# Minibinder mutants against a Parcubacteria nucleotidyltransferase domain protein

The target was a polymerase beta nucleotidyltransferase domain-containing protein from the Parcubacteria group.

Target sequence (possibly one domain of the protein): MGKQEIKEKVREAIENSSFKNDIQKVSLFGSHLHETAKEDSDVDILVEFTPESHVGLLKYVEIQYTIEDHIQKKVDLLTPEGLSKFFRDKVINEAELIYER

Starting binder sequence: SGHEAAARLLGLVAGVDPEVAEEFGRSFDLFSRLVNRVAEDPSDENIRAAYEQNKSVAKAVIKFAASAVLSGKITDETGDRMAENLTFALFNMN

Predicted structure:
Amino acid sequence: MGKQEIKEKVREAIENSSFKNDIQKVSLFGSHLHETAKEDSDVDILVEFTPESHVGLLKYVEIQYTIEDHIQKKVDLLTPEGLSKFFRDKVINEAELIYER
Amino acid sequence: SGHEAAARLLGLVAGVDPEVAEEFGRSFDLFSRLVNRVAEDPSDENIRAAYEQNKSVAKAVIKFAASAVLSGKITDETGDRMAENLTFALFNMN
Repeated sequence: MGKQEIKEKVREAIENSSFKNDIQKVSLFGSHLHETAKEDSDVDILVEFTPESHVGLLKYVEIQYTIEDHIQKKVDLLTPEGLSKFFRDKVINEAELIYER
Repeated sequence: SGHEAAARLLGLVAGVDPEVAEEFGRSFDLFSRLVNRVAEDPSDENIRAAYEQNKSVAKAVIKFAASAVLSGKITDETGDRMAENLTFALFNMN
């Protein structure tokens, strides 16, 4: 599965979901962005939630599983706060947009 | 400091699941070493290694907190705060 197909399927998962309105922005990063992923590589997704959303721990896990189920691949779902501040800006600047409100 | 906050939070994890606390300790020690290498040499190779371990630690935080909530050891609210506090201490403090 190539990079553009992954981005399309992730976008579809979000657009068809009940949590679309909680999401400000979703981007692809990591090995699938750089097209170095192996067949069994996890898909690295950076998610930014809206300031008014209330996404707790269990809803966060539900979002991850919903995306995984739609795309049939394992997902590493991270927020900017879940990236070390030493390289957070580099990762965010290199990420490719999938979905934005 | 970030190390002190992380140590305190690992103590709370150990109170819930000592085996998971040991796993956290090892994963965090590796992550700390990799971050120190990035600070010394911010090459793409060192950043990629630190980033891969960052993902491992971040997933472990979520997995532990969710497991503790679902098994009834802590409330949903406590789980949310634990995940937020661990994330802040591990990735956002010096």

All structures and outcomes here were computed predictions, and none was confirmed by experiment.

1. D80E lengthened an aspartate in binder helix 4 that lay against target G56 and hydrogen-bonded to the backbone of target L57. The mutant was predicted to bind worse than the starting design, which remained the baseline. E80 still touched G56 but lost the hydrogen bond. Since the charge was unchanged, the extra methylene probably made the side chain a poorer fit against this stretch of backbone.

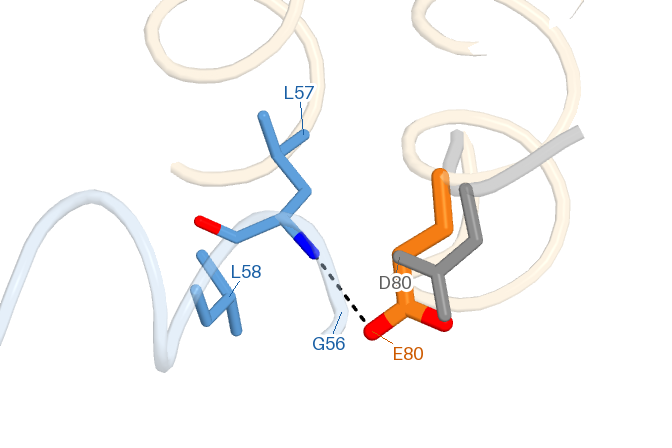
D80E beside target G56, L57 and L58, with the old side chain in gray, the new one in orange and target residues in blue. Throughout, dashed lines are the polar contacts of just the one model drawn; the text follows the consensus of the predictions, so the two can differ.

2. A58R put an arginine in binder helix 3, where alanine had only grazed target L78 and G82. The replacement was predicted to be advantageous and joined the baseline. R58 rested against G82, while binder I62 lost its contact with target Y60. The long side chain may have helped by spanning a gap that a methyl group left open.

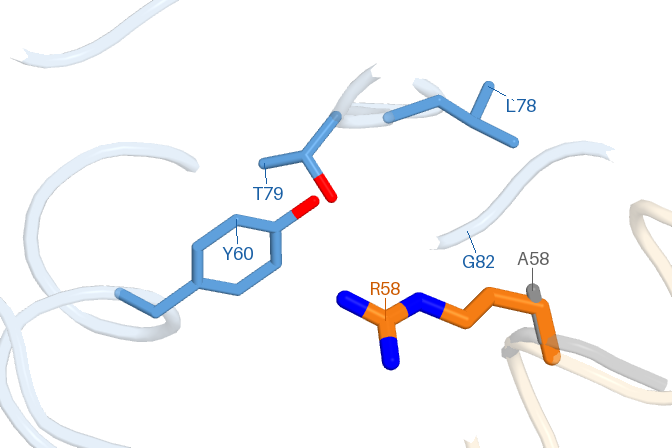
A58R with target Y60, L78, T79 and G82.

3. A50I enlarged a helix 3 alanine that sat against target F87. This mutant was predicted to bind much worse and was set aside. I50 touched target F86 instead, binder I47 came away from target F87 and K90, and the salt bridge between binder D44 and K90 broke. The branched side chain probably needed more room than F87 allowed and displaced this end of the helix.

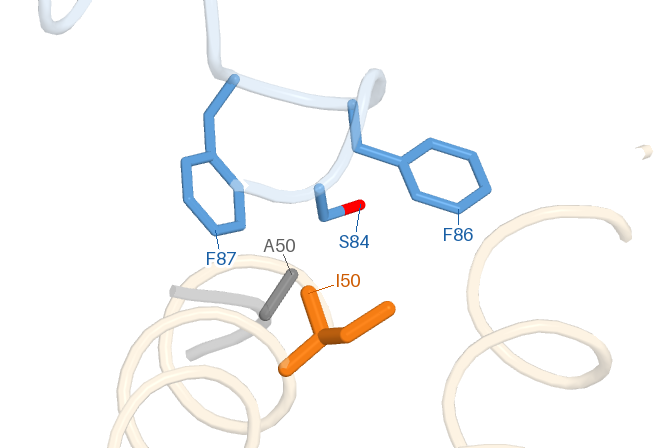
A50I near target S84, F86 and F87.

4. F91R replaced a helix 4 phenylalanine that contacted target G82 and L83 and shared a backbone hydrogen bond with target K85. Predicted binding was much better, and the baseline now carried both A58R and F91R. R91 kept the bond to K85, lay along target E81 and hydrogen-bonded to its backbone. Elsewhere, binder Y51 gained contacts with target L78 and V91, and binder A39 with target F86, although binder R58 left G82. A long side chain with a polar tip seemed to suit this target loop better than a plain hydrophobic ring.

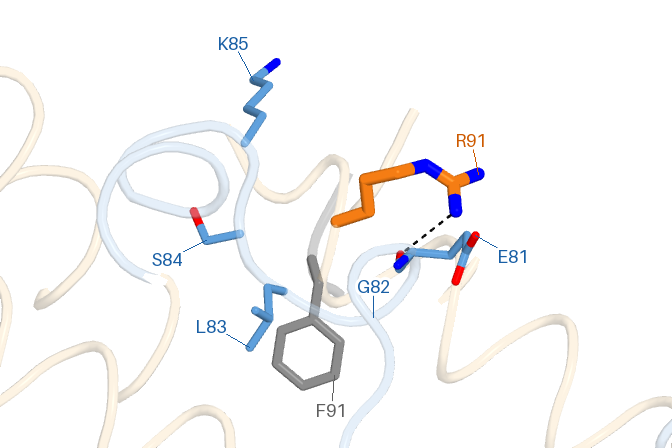
F91R alongside target E81, G82, L83, S84 and K85.

5. L70A shortened a helix 3 leucine that touched target L58. The replacement was predicted to be severely damaging and was not kept. The binder could no longer be placed on the target with confidence, so no new contacts could be read. Losing the hydrophobic contact between the two leucines was one plausible cause.

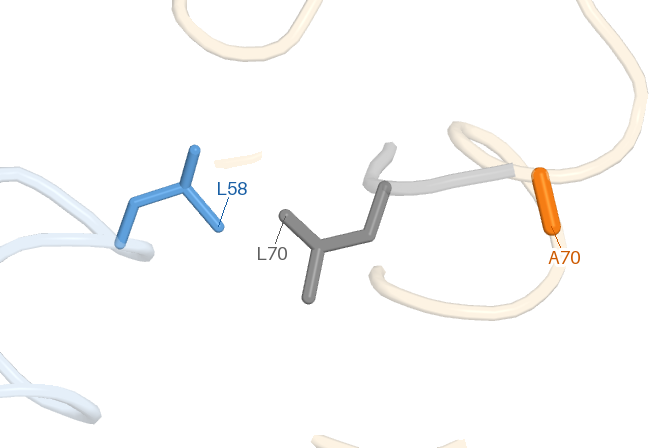
L70A laid onto the baseline's pose, with target L58.

6. N94M changed the binder's last residue, a loop asparagine whose backbone hydrogen-bonded to target K85. The mutant was predicted to bind far worse, so N94 stayed. Methionine settled against target S84 and F86 without that bond, and binder R91 came close to target R88, another positive charge. The lost bond and the repulsion probably outweighed the added packing.

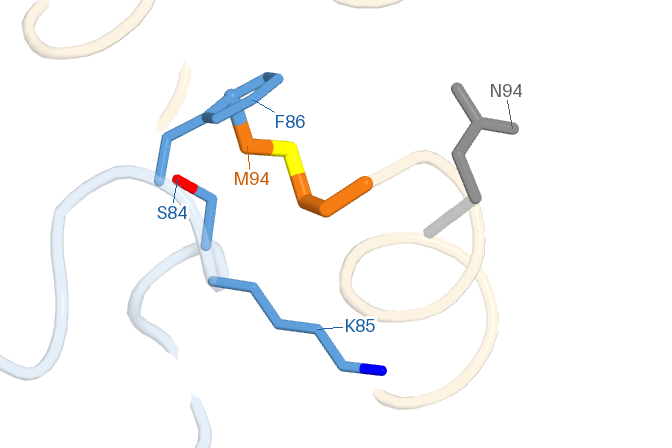
N94M with target S84, K85 and F86.

7. R91Y exchanged the helix 4 arginine, which lay along target E81 and bonded to the backbones of E81 and K85, for tyrosine. It was predicted to be tolerated, with no clear change, and the baseline kept R91. Y91 preserved the backbone bond to K85 and traded the E81 contacts for packing against target K85 and R88. Positive charge therefore appeared unnecessary here. Arginine and tyrosine both have a polar end that phenylalanine lacks, which may explain their similar standing, though no hydrogen bond to the target was seen for the tyrosine hydroxyl.

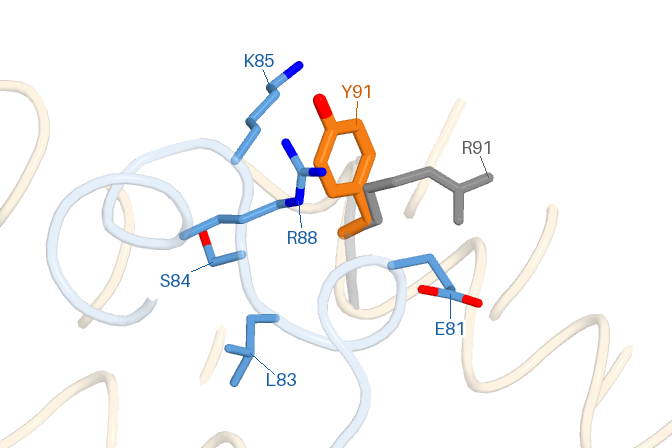
R91Y among target E81, L83, S84, K85 and R88.

8. D44E added a methylene to the binder's helix 3 aspartate that formed a salt bridge with target K90. The mutant was predicted to bind much worse and was dropped. E44 found no lasting partner on the target, and binder I47 and A50 lost their contacts with target K90 and F87, respectively. Negative charge alone was evidently insufficient, and the bridge probably depended on aspartate's shorter reach.

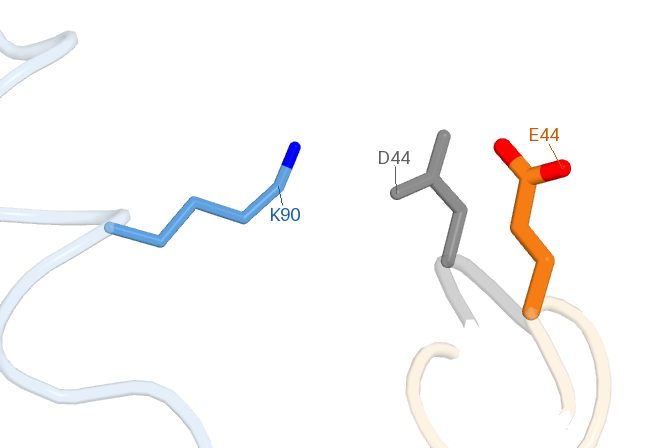
Binder replacement D44E and target K90.

9. D76F placed an aromatic ring in binder helix 4, where aspartate had made only marginal contact with target L58. The change was predicted to be highly damaging, and the baseline stood. No reliable arrangement of the complex emerged, so contacts could not explain the result. The ring may have crowded the edge of the interface, or the aspartate may have supported the binder's own structure.

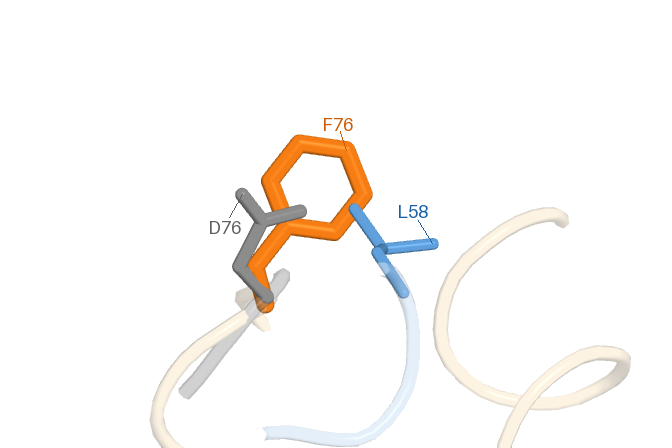
Binder replacement D76F and target L58.

10. L70Y swapped the helix 3 leucine that met target L58 for tyrosine. Binding was predicted to be far worse, and leucine was retained. Y70 still touched L58, but farther along the helix binder D44 and I47 lost target K90, and binder A50 lost target F87. A few contacts formed elsewhere, including binder I62 with target Y60. The larger ring may have shifted the whole helix. Together with L70A, this suggested a need for a hydrophobic side chain of about leucine's size.

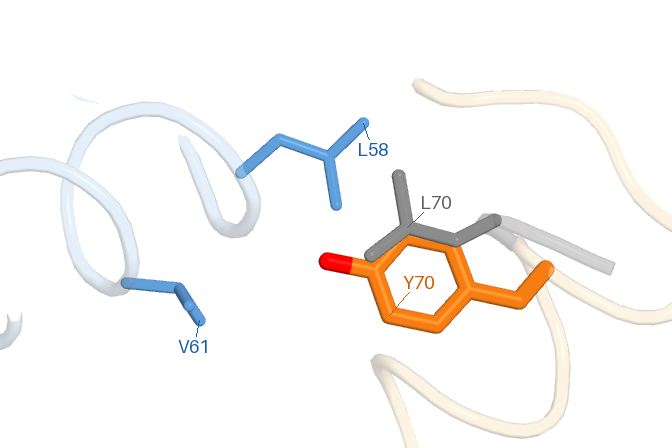
L70Y next to target L58 and V61.

11. A66R introduced arginine at a helix 3 alanine that lightly brushed target L57, L58 and V61. The mutant was predicted to bind much worse and was not carried forward. Its position on the target was too uncertain to assign contacts. Those target residues formed a hydrophobic patch, which probably offered a long charged side chain neither room nor a polar partner.

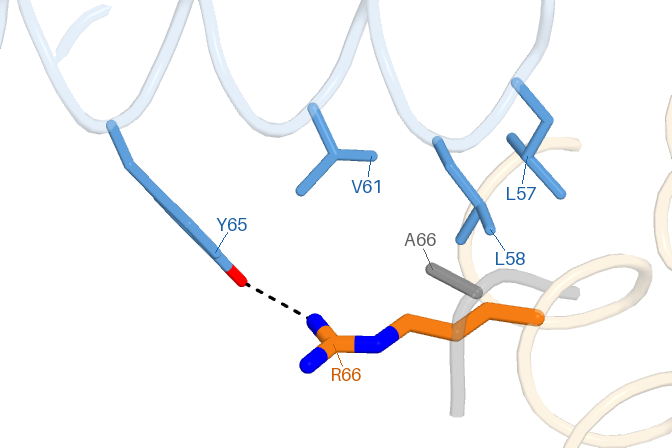
A66R with target L57, L58, V61 and Y65.

12. V35L slightly enlarged a helix 2 valine in contact with target F86. The mutant was predicted to bind about as well as the baseline, which kept V35. L35 touched the same ring, and binder V38 now reached it too. Either aliphatic side chain seemed adequate to cover F86.

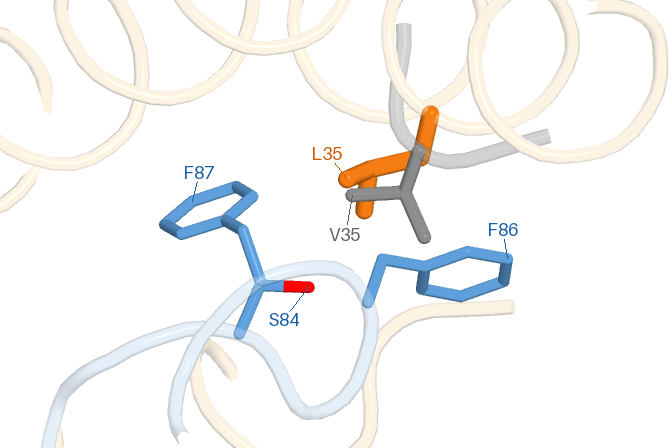
V35L near target S84, F86 and F87.

13. D80Q substituted a longer, neutral amide for the helix 4 aspartate that hydrogen-bonded to the backbone of target L57. The replacement was predicted to be damaging and was left out. Q80 kept a bond to that backbone, but binder A83 lost its contact with L57. Glutamate and glutamine both fell short despite their different charges, so their shared extra length was the likelier problem.

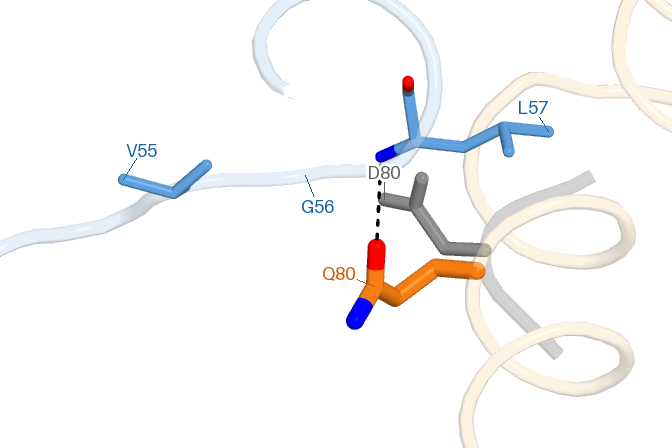
D80Q beside target V55, G56 and L57.

14. D44T put a small, neutral, branched residue in place of the binder's helix 3 aspartate that paired with target K90. This mutant was predicted to bind far worse, leaving the baseline as it was. T44 made no consistent target contact. As with D44E, binder I47 and A50 parted from target K90 and F87, and here binder Y51 also lost its hydrogen bond to the target's own D44. Both results suggested that a well-placed salt bridge held the neighboring hydrophobic contacts in position.

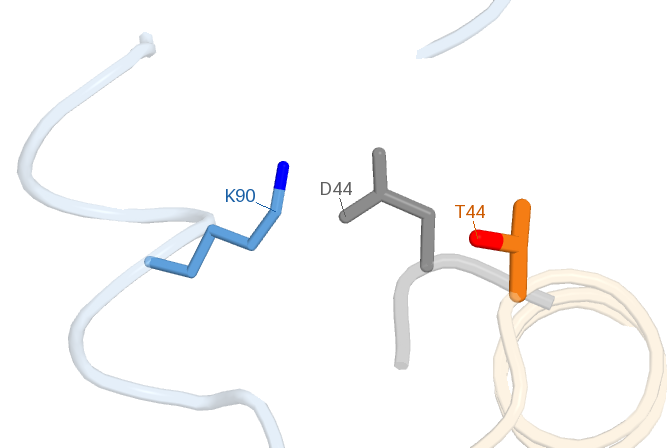
Binder replacement D44T with target K90.

15. I47V trimmed one carbon from a helix 3 isoleucine that leaned on target F87 and K90. The replacement was predicted to be tolerated but brought no clear gain, so I47 remained. V47 held both contacts, although binder A83 slipped off target L57. The smaller branched side chain apparently supplied enough of the same hydrophobic surface.

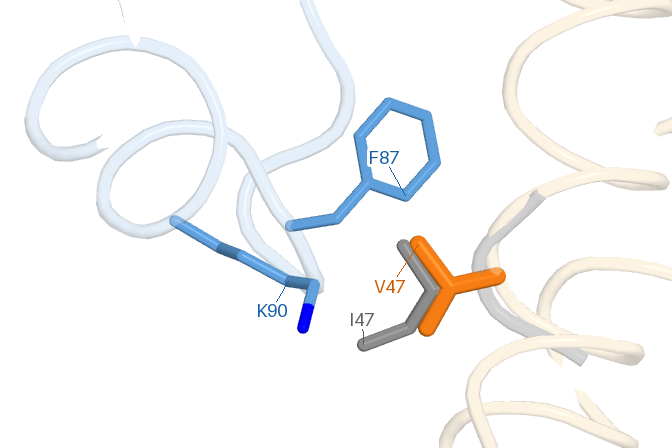
I47V with target F87 and K90.

16. V69I added one carbon to a helix 3 valine that touched target L58. Predicted binding was essentially unchanged, and the baseline kept V69. I69 reached target L57 as well as L58, and binder I62 regained target Y60, while binder A83 lost L57. The position seemed to have room for the extra carbon, with the gains and the loss roughly cancelling.

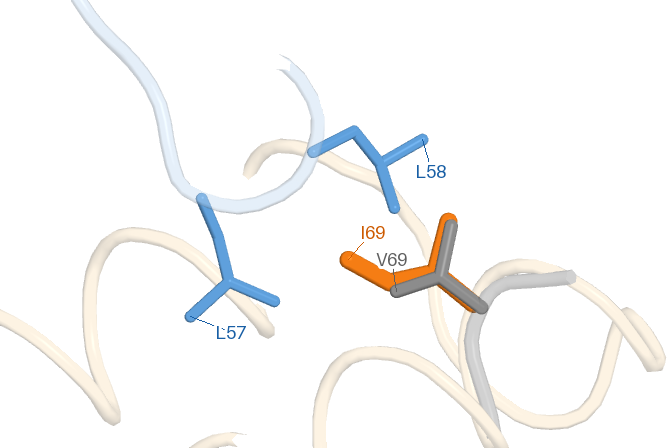
V69I next to target L57 and L58.

The best design overall carried A58R and F91R. It was predicted to bind much better than the starting design, and its interface was modelled with confidence.

Final binder sequence: SGHEAAARLLGLVAGVDPEVAEEFGRSFDLFSRLVNRVAEDPSDENIRAAYEQNKSVRKAVIKFAASAVLSGKITDETGDRMAENLTFALRNMN

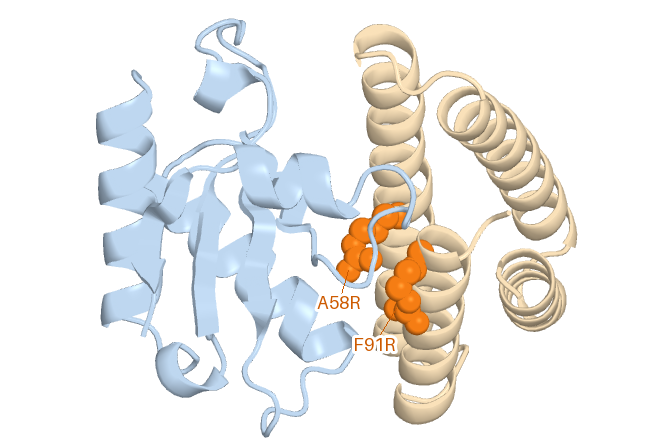
The whole final complex, with the target in pale blue, the binder in pale orange and the side chains from A58R and F91R as orange spheres.

Against this target, the predictions favored a binder whose helix 3 joined two hydrophobic patches across a polar middle. At the patch around target F86 and F87, they favored a small alanine at binder position 50, isoleucine or valine at 47, and valine or leucine at 35 in helix 2, with aspartate at 44 pairing with target K90. At the patch around target L57 and L58, they favored leucine at binder position 70, valine or isoleucine at 69 and alanine at 66, with a short aspartate at 80 in helix 4 bonding to the target backbone.

In the middle, binder Y51 and N54 combined packing with hydrogen bonds, while binder K55 and K59 formed salt bridges to the target's acidic D42, D44 and D76. These residues were never varied, so their importance was inferred from contacts alone. The predicted gains came from long side chains with polar ends near the target loop from E81 to K85. One was arginine at binder position 58, which hydrogen-bonded to target Y60 in the final model. The other was arginine at 91, where tyrosine served about equally well.

The predictions disfavored added bulk at binder position 50, a long charged residue at 66, a much smaller or aromatic residue at 70, phenylalanine at 76 and methionine at 94. They also disfavored every replacement tried for the binder's aspartates at 44 and 80, where even glutamate, with the same charge, was predicted to bind worse.